Designing a nanobody against a Spirurina phosphatase-domain protein

The starting design is a 120-residue nanobody, modelled with all three of its binding loops (CDRs) against loops of a tyrosine-protein phosphatase domain-containing protein from Spirurina. Every structure and outcome here is a computed prediction, untested at the bench.

Target: MNDWESLLLFVANIALRNQMKGRKSATRKKSGTDIKSNPKQPNVAKCQANARTEVERWVRRALEKGVGGLREEFLSLKRYIPEGMTTNAFQGTFESGKSRYKDVPCQDKYRVVLRWPGVTEDYIHANYIATPINEKRFICTQGPMPNSVLDFWHMVVQEESDSIVMLTNTIEKGLNKCEQYWPNDAGQTVSFGDITVSNMAVPYYKLLQYDGAIKLV

Starting nanobody: QVQLQESGGGLVQPGGSLRLSCAASGLISNNYVMSWYRQAPGKERELVATTESGSSTTQYADSVKGRFTISRDNAKNTVSLQMNSLKPEDTAVYYCNLLEDYPFGDYEYWGQGTQVTVSS

Predicted structure:
């Protein structure tokens, strides 16, 4: 795998958009590109070196801060609201139960718009997140709700996601935080509308099969 | 602001029964957990029974299992604790606890407590 995308697992409960097509599902970008890459490409060797250095720096920073320091950093962040931000789709659909929290809006500009045939409601509580080199590198979304599990799988198929990083349990301290949106038992198959999801029983992570393969971490 | 109102405590003989009740008001969510805790003199507060939101799952402390039954009425946002076969060691102040779902940390609320005394 790349890699590399795996190393950016600090994003919560989202379907990752597939960025690294053409490599084995085990992943990884190993480029066969030599040093002295051709000039019109980004310098792959330099990008790979920077990535390793950045990961090491990031890990060191996290370890130096510790859990307490990371918690303080999280608490010190203020919710940024850009000038001109609108949340009309969020507000228009909140009473129909598509969003888990009233005070966690989703911006109209960056929301994932569902485009599944025969579906009239295009809202899912999900937005694209950019990296410096890719405007739609990640999708951040809430833990699916009972009435949005189907919407979630529509999004996964539509966006051709190859990985889901799940940063919540379904139940935390007795509170429902996320629906059981995937078949939990090895070999189990569940249908969500016209999408069929199978648990492929792979060690270390869940591999779900639908129209392709997706790794649930 | 959530407020919890407990009732049903009192004095009872060993082997007797009591039913505690706790009603919640001011909730902004239907996703919450209600529990009973107790604290005997000189001891730390301990979990007695809990019931989860959205499911019928219940859990009990080992010392009360089989004798106490927790039940929840979601229409009234009320939890009850039926306490049977009471023993002197069940003597304590019983507190209602509510944990309400929030995006950046769940909010926890406590009742004032109701005294249960089992006199031998």
């Amino acid at each position: 795998m790349n890699d590399w995308e795996s190393l950016l697992l600090f994003v919560a409960n989202i379907a990752l958009r597939n960025q690294m097509k053409g490599r084995k599902s085990a992943t990884r970008k190993k480029s066969g590109t030599d040093i002295k890459s051709n000039p019109k490409q980004p310098n792959v060797a330099k990008c790979q070196a920077n990535a390793r250095t950045e990961v090491e720096r990031w890990v060191r920073r996290a370890l130096e801060k510790g859990v307490g320091g990371l918690r303080e950093e999280f608490l010190s962040l203020k919710r940024y609201i850009p000038e001109g931000m609108t949340t009309n789709a969020f507000q228009g659909t909140f009473e129909s139960g598509k969003s888990r929290y009233k005070d966690v809006p989703c911006q109209d500009k960056y929301r994932v718009v569902l485009r599944w045939p025969g579906v009239t409601e295009d809202y899912i509580h999900a937005n694209y997140i950019a990296t410096p080199i890719n405007e739609k590198r990640f999708i951040c979304t809430q833990g699916p709700m009972p009435n949005s599990v189907l919407d979630f799988w529509h999004m996964v198929v539509q966006e051709e996601s190859d990985s889901i990083v799940m940063l919540t349990n379904t139940i935390e301290k007795g509170l429902n935080k996320c629906e059981q949106y995937w078949p939990n038992d090895a070999g189990q198959t569940v249908s969500f509308g016209d999408i069929t999801v199978s648990n492929m029983a792979v060690p270390y992570y869940k591999l779900l099969q639908y129209d392709g393969a997706i790794k649930l971490v | 602001q959530v407020q919890l109102q407990e009732s049903g405590g009192g004095l009872v003989q060993p082997g007797g029964s009591l039913r505690l009740s706790c009603a919640a008001s001011g909730l902004i969510s239907n996703n919450y957990v209600m529990s009973w805790y107790r604290q005997a003199p000189g001891k730390e507060r301990e979990l007695v029974a809990t019931t989860e939101s959205g499911s019928s799952t219940t859990q009990y402390a080992d010392s009360v299992k089989g004798r106490f039954t927790i039940s929840r009425d979601n229409a009234k946002n009320t939890v009850s604790l039926q306490m049977n076969s009471l023993k002197p060691e069940d003597t304590a102040v019983y507190y209602c606890n509510l944990l309400e779902d929030y995006p950046f940390g769940d909010y926890e609320y406590w009742g004032q407590g109701t005294q249960v005394t089992v006199s031998s």

Numbering is sequential along each chain, not by an antibody scheme. The binder's Val33, Glu52 and Leu99 pack around the target's Lys173–Gly174–Leu175 stretch, while its Asn31 and Ser53 hydrogen-bond to the target backbone. In CDR3, Asp101 and Asp106 form salt bridges with target Lys177, and Pro103 and Phe104 lie against target Val104. Each candidate is made from, and compared with, the best design so far, called the reference. Mutations always refer to the binder.

1. What do Tyr32Val and Leu99Ala do together? The candidate is predicted to bind far more weakly. In the reference, Tyr32 only grazes target Leu175, whereas Leu99 packs against target Lys173 and Leu175. Alanine probably leaves that space underfilled, but the candidate has no reliable pose to inspect.

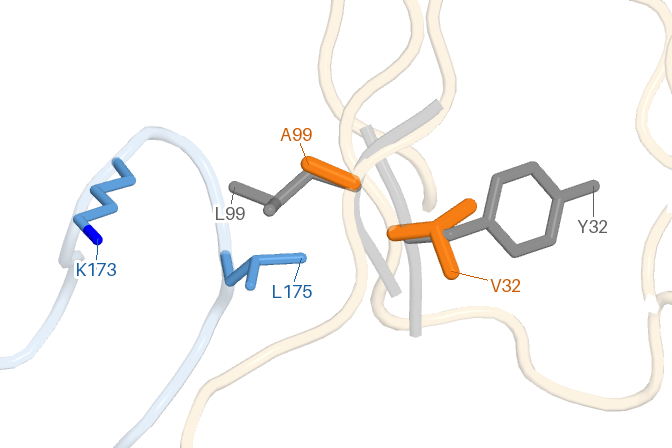
Leu99Ala and Tyr32Val overlaid on the reference pose near target Lys173 and Leu175, with old side chains gray, new ones orange and target residues blue. Dashes in these pictures mark polar contacts in a single prediction; only those that persist from model to model count as bonds in the text.

2. How does CDR3 respond to Tyr102Ile and Phe104Glu? Predicted binding is far tighter, and this becomes the reference. Position 102 makes only slight contact with either side chain. Phe104 lay against target Phe74, Arg79 and Val104; Glu104 instead packs on target Leu7 and Lys78, forming a salt bridge with the lysine. The binder's Gly105 gains a backbone hydrogen bond to target Lys177, and its Asp106 switches from that lysine to Lys173. An acid plausibly suits this basic neighbourhood, though the isoleucine may also contribute.

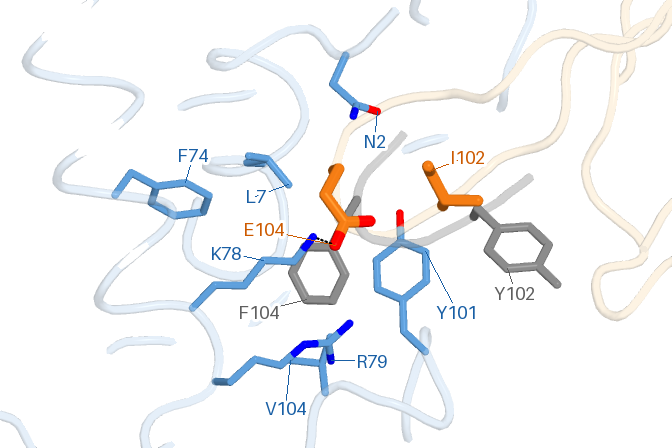
Phe104Glu and Tyr102Ile with target Leu7, Phe74, Lys78, Arg79 and Tyr101.

3. What follows from Gly54Leu and Thr57Ser in CDR2? The pair is predicted to bind much more weakly. Position 57 has no lasting contact before or after. Gly54 sat lightly beside target Asn176, but Leu54 reaches target Met145 and Pro146 in a shifted pose, and the binder's Val33, Glu52 and Leu99 lose packing on target Gly174 and Lys173. The original fit may have no room for leucine.

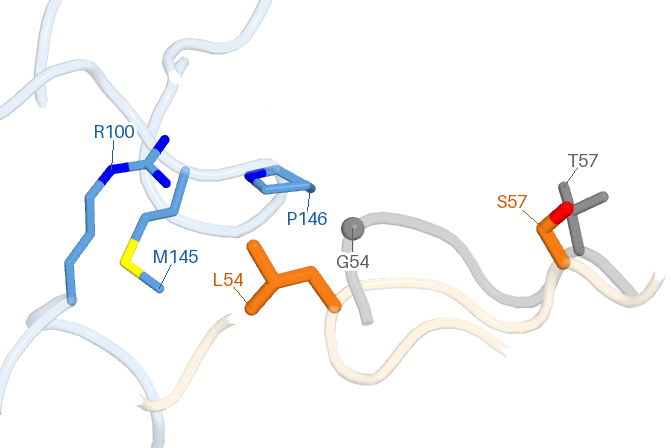
Gly54Leu and Thr57Ser near target Arg100, Met145 and Pro146, with the reference overlaid on the candidate's pose.

4. What about Glu52Tyr with Pro103Leu? Binding is predicted to be far weaker, and no dependable pose emerges. Glu52 rested on target Gly174, and Pro103 on target Phe10, Tyr101 and Val104. Tyrosine may crowd the first site, or losing proline's rigid ring may loosen CDR3.

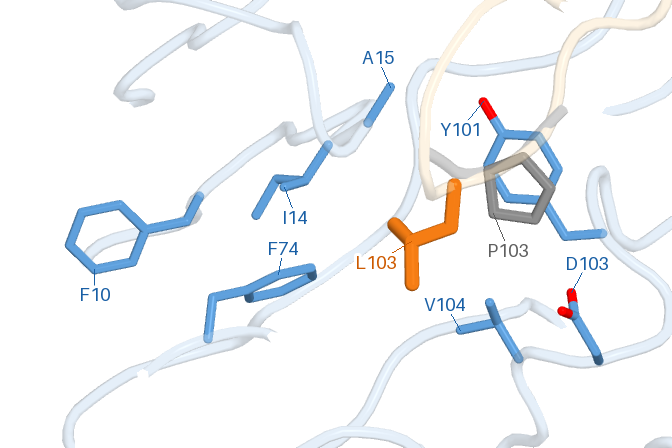
Pro103Leu with target Phe10, Tyr101 and Val104.

5. How do Leu99Phe and Asp101Ser fare? They are predicted to weaken binding greatly, leaving the pose uncertain. Asp101 hydrogen-bonds to target Tyr101, packs on Leu175 and pairs with Lys177, a salt bridge that serine cannot make. Phenylalanine may also be too broad for Leu99's place.

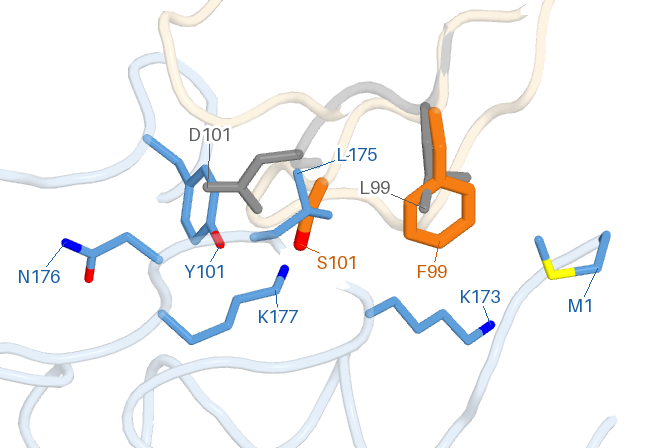
Asp101Ser and Leu99Phe overlaid on the reference pose near target Tyr101, Lys173, Leu175 and Lys177.

6. What happens with Asp101Glu and Glu104Phe? This candidate is expected to bind far more weakly and has no convincing pose. Restoring phenylalanine removes the charge that paired with target Lys78. Glutamate at 101 keeps its charge, but the extra carbon could misalign it with target Tyr101 and Lys177.

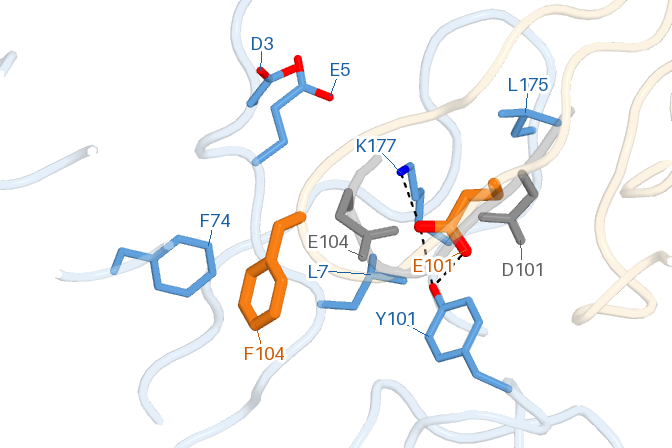
Asp101Glu and Glu104Phe with target Leu7, Phe74, Tyr101 and Lys177.

7. Where do Ile28Ser and Tyr32Val lead? The candidate is predicted to bind more tightly and becomes the reference. Neither residue at 28 holds a contact, and Val32 brushes target Leu175 just as tyrosine did, so the contacts do not explain the gain. Valine's acceptance here points to Leu99Ala as the likelier problem in candidate 1.

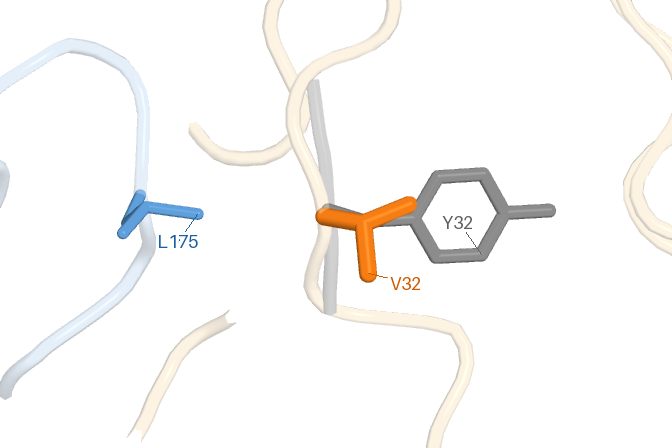
Tyr32Val beside target Leu175.

8. What is the effect of Leu99Met and Gly105Leu? Much weaker binding is predicted. Met99 retains the packing on target Lys173 and Leu175. Gly105 offered a backbone hydrogen bond to target Lys177, whereas Leu105 lies against target Arg71, Phe74 and Leu75. The pose shifts, bringing the binder's Glu104 near the like-charged target Asp103 and breaking its Asn31 bond to target Asn176. The added bulk at 105 seems the likelier cause.

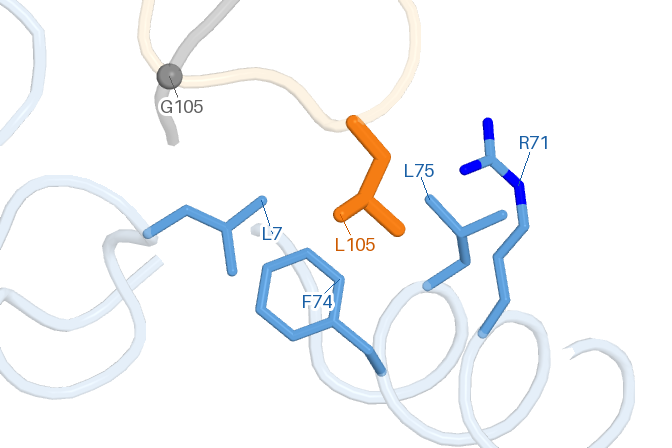
Gly105Leu near target Arg71, Phe74 and Leu75, with the reference overlaid on the candidate's pose.

9. How does Asn31Pro combine with Leu99Ala? Predicted binding is far weaker, with no trustworthy pose. Proline cannot replace Asn31's hydrogen bond to the backbone of target Asn176, and alanine again shortens the side chain that meets target Lys173 and Leu175.

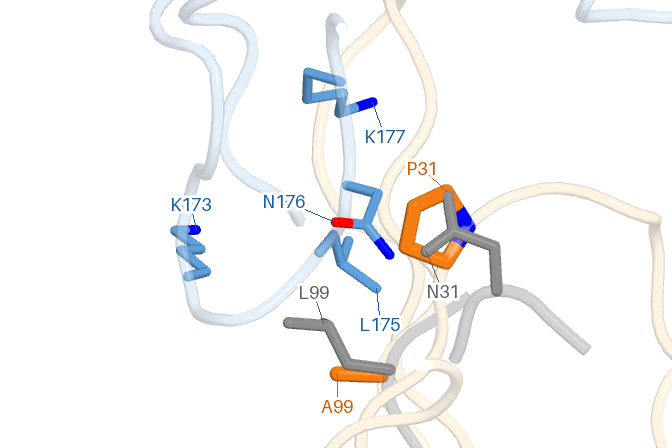
Asn31Pro and Leu99Ala overlaid on the reference pose near target Lys173, Leu175 and Asn176.

10. What of two leucines, Gly54Leu and Asp101Leu? They are predicted to bind much more weakly, and the model finds no clear placement. In this reference, Gly54 shares a backbone hydrogen bond with target Gly174, a close approach that bulk could obstruct. Leu101 can supply neither of aspartate's polar links to target Tyr101 and Lys177.

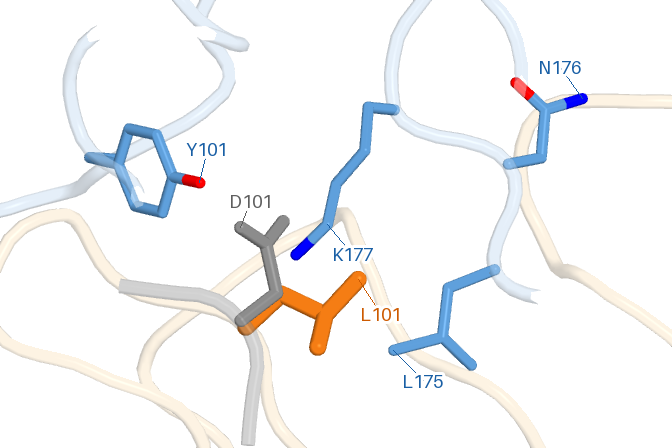
Asp101Leu with target Tyr101, Leu175 and Lys177.

11. What comes of Leu99Tyr and Asp106Lys? Binding is expected to be far weaker, again without a reliable pose. Both original residues touch target Lys173, Asp106 through a salt bridge. Lysine would turn that attraction into repulsion, and tyrosine may overfill the space at 99.

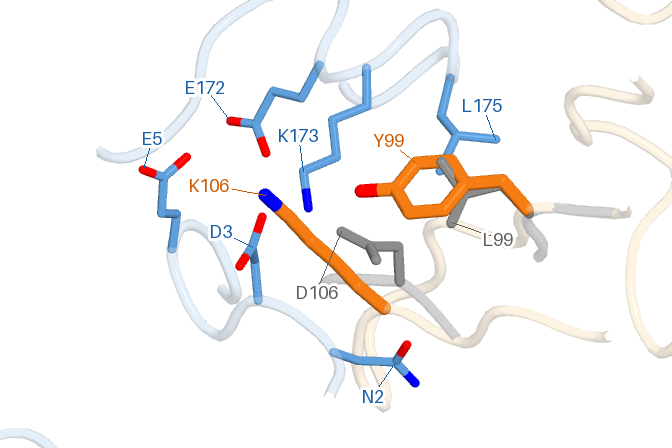
Asp106Lys and Leu99Tyr overlaid on the reference pose near target Lys173 and Leu175.

12. How do Asn31Leu and Ser53Gln change matters? The candidate is predicted to bind far more weakly. Leu31 trades the hydrogen bond to target Asn176 for packing on target Tyr101. Gln53 keeps serine's backbone bond to target Gly174 and adds contacts with Leu175 and Asn176. However, the binder's Ile102 and Gly105 lose their backbone bonds to target Lys177, which now pairs with binder Asp106. The new contacts apparently do not repay these losses.

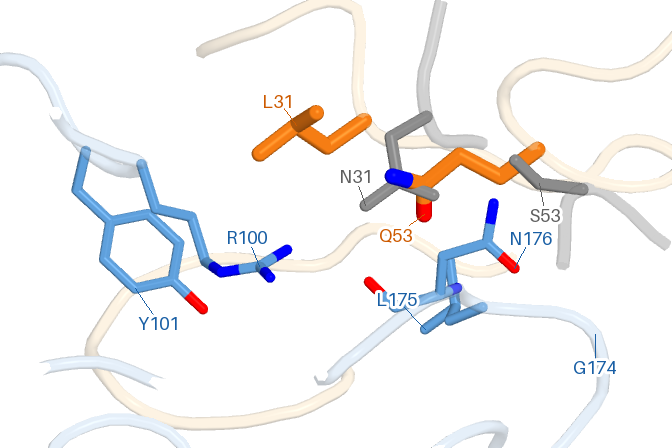
Ser53Gln and Asn31Leu with target Tyr101, Gly174, Leu175 and Asn176.

13. What results from Glu104Lys and Tyr107Phe? The prediction is much weaker binding. In this reference Glu104 pairs with target Arg79, while Lys104 merely skims target Asp3 and Trp4. Phe107 also loses tyrosine's packing on target Asn2. The reversed charge is a plausible cause, though the missing hydroxyl may matter too.

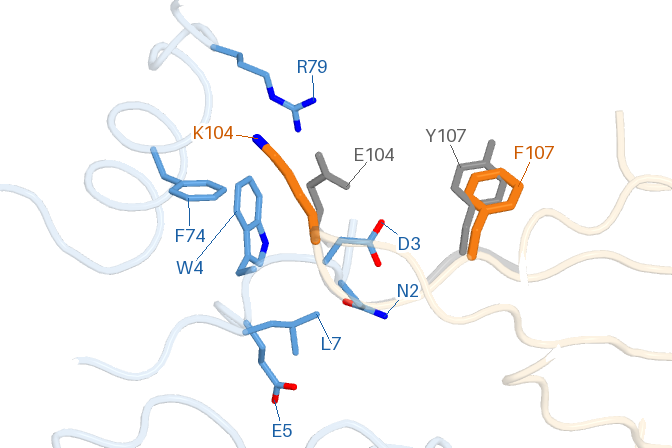
Glu104Lys and Tyr107Phe with target Asn2, Asp3, Trp4 and Arg79.

14. How do Asp101Asn and Gly105Pro behave? They are predicted to bind far more weakly, with the pose unresolved. Asparagine keeps aspartate's shape but lacks the charge for target Lys177. Proline restricts the backbone and removes its amide hydrogen, which could disrupt Gly105's bond to the same lysine.

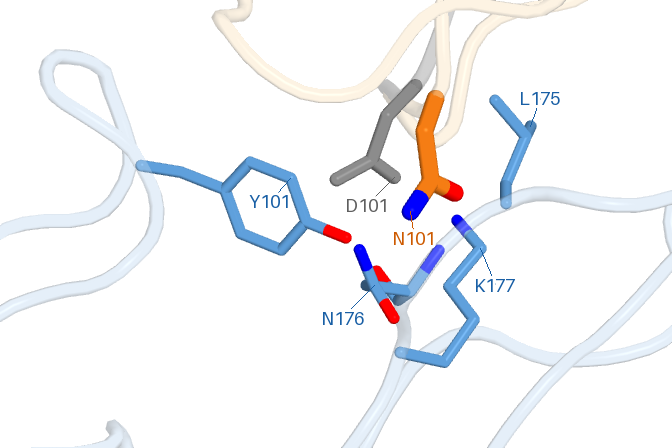
Asp101Asn overlaid on the reference pose near target Tyr101, Leu175 and Lys177.

15. And Gly54Lys with Gly105Pro? Predicted binding is again far weaker, and no credible pose forms. Both glycines make backbone hydrogen bonds, to target Gly174 and Lys177 respectively, and probably rely on their small size or flexibility to do so.

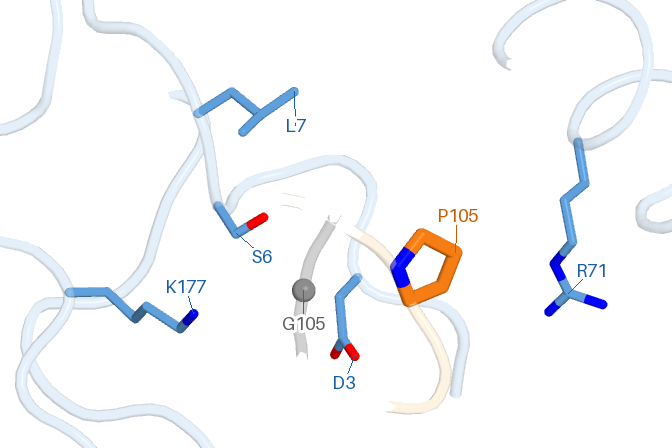
Gly105Pro with target Leu7, Arg71 and Lys177.

16. What do Gly105Leu and Tyr107Arg produce? This candidate is predicted to bind much more weakly. Leu105 meets target Arg71 and Leu75 in place of the bond to Lys177, and Arg107 loses the contact with target Asn2. The binder's Ile102 also loses its bond to target Lys177, suggesting that the disturbance spreads along CDR3.

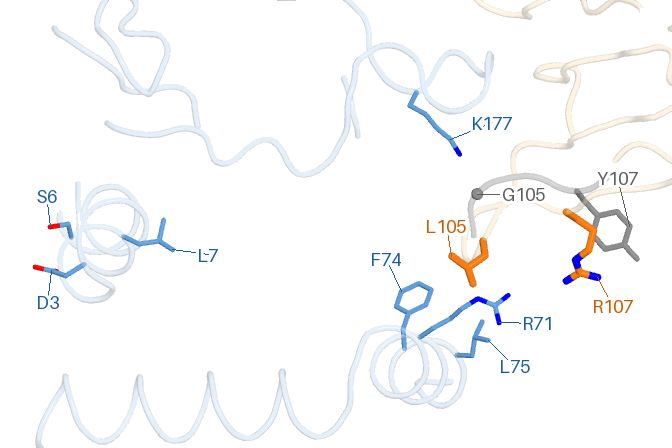
Gly105Leu and Tyr107Arg with target Arg71, Leu75 and Lys177.

The best design is candidate 7, carrying Ile28Ser, Tyr32Val, Tyr102Ile and Phe104Glu. It is predicted to bind far more tightly than the start, with a moderately confident interface.

Final nanobody: QVQLQESGGGLVQPGGSLRLSCAASGLSSNNVVMSWYRQAPGKERELVATTESGSSTTQYADSVKGRFTISRDNAKNTVSLQMNSLKPEDTAVYYCNLLEDIPEGDYEYWGQGTQVTVSS

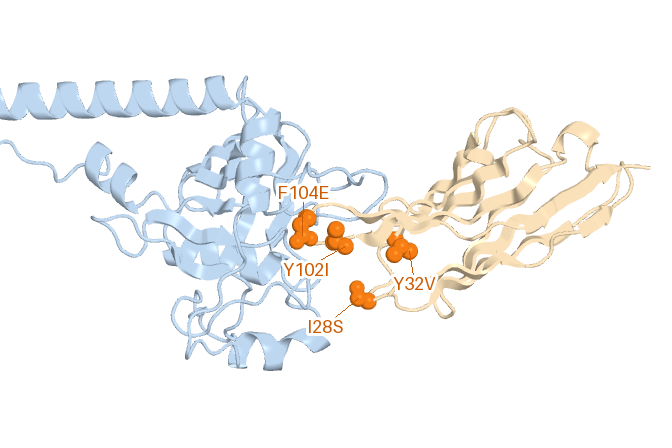
The final complex, with the target pale blue, the binder pale orange and side chains that differ from the start as orange spheres.

The predictions favor a binder that grips the target loop from Lys173 to Lys177, although paired mutations leave each position's share uncertain. They favor acids facing the target's basic residues: Asp101 for Lys177 and the nearby Tyr101, Asp106 for Lys173, and Glu104 for Lys78 or Arg79. The binder's Val33 and Leu99 supply medium-sized hydrophobic packing on target Leu175, and its Pro103 rests on target Tyr101 and Val104. Binder Asn31, Ser53, Gly54, Ile102 and Gly105 hydrogen-bond to the target loop, mostly through their backbones, while binder Tyr107 reaches target Asn2. The models argue against replacing the glycines at 54 and 105, removing or reversing those negative charges, putting alanine or an aromatic ring at 99, and gaining new contacts at the cost of the bonds to target Lys177.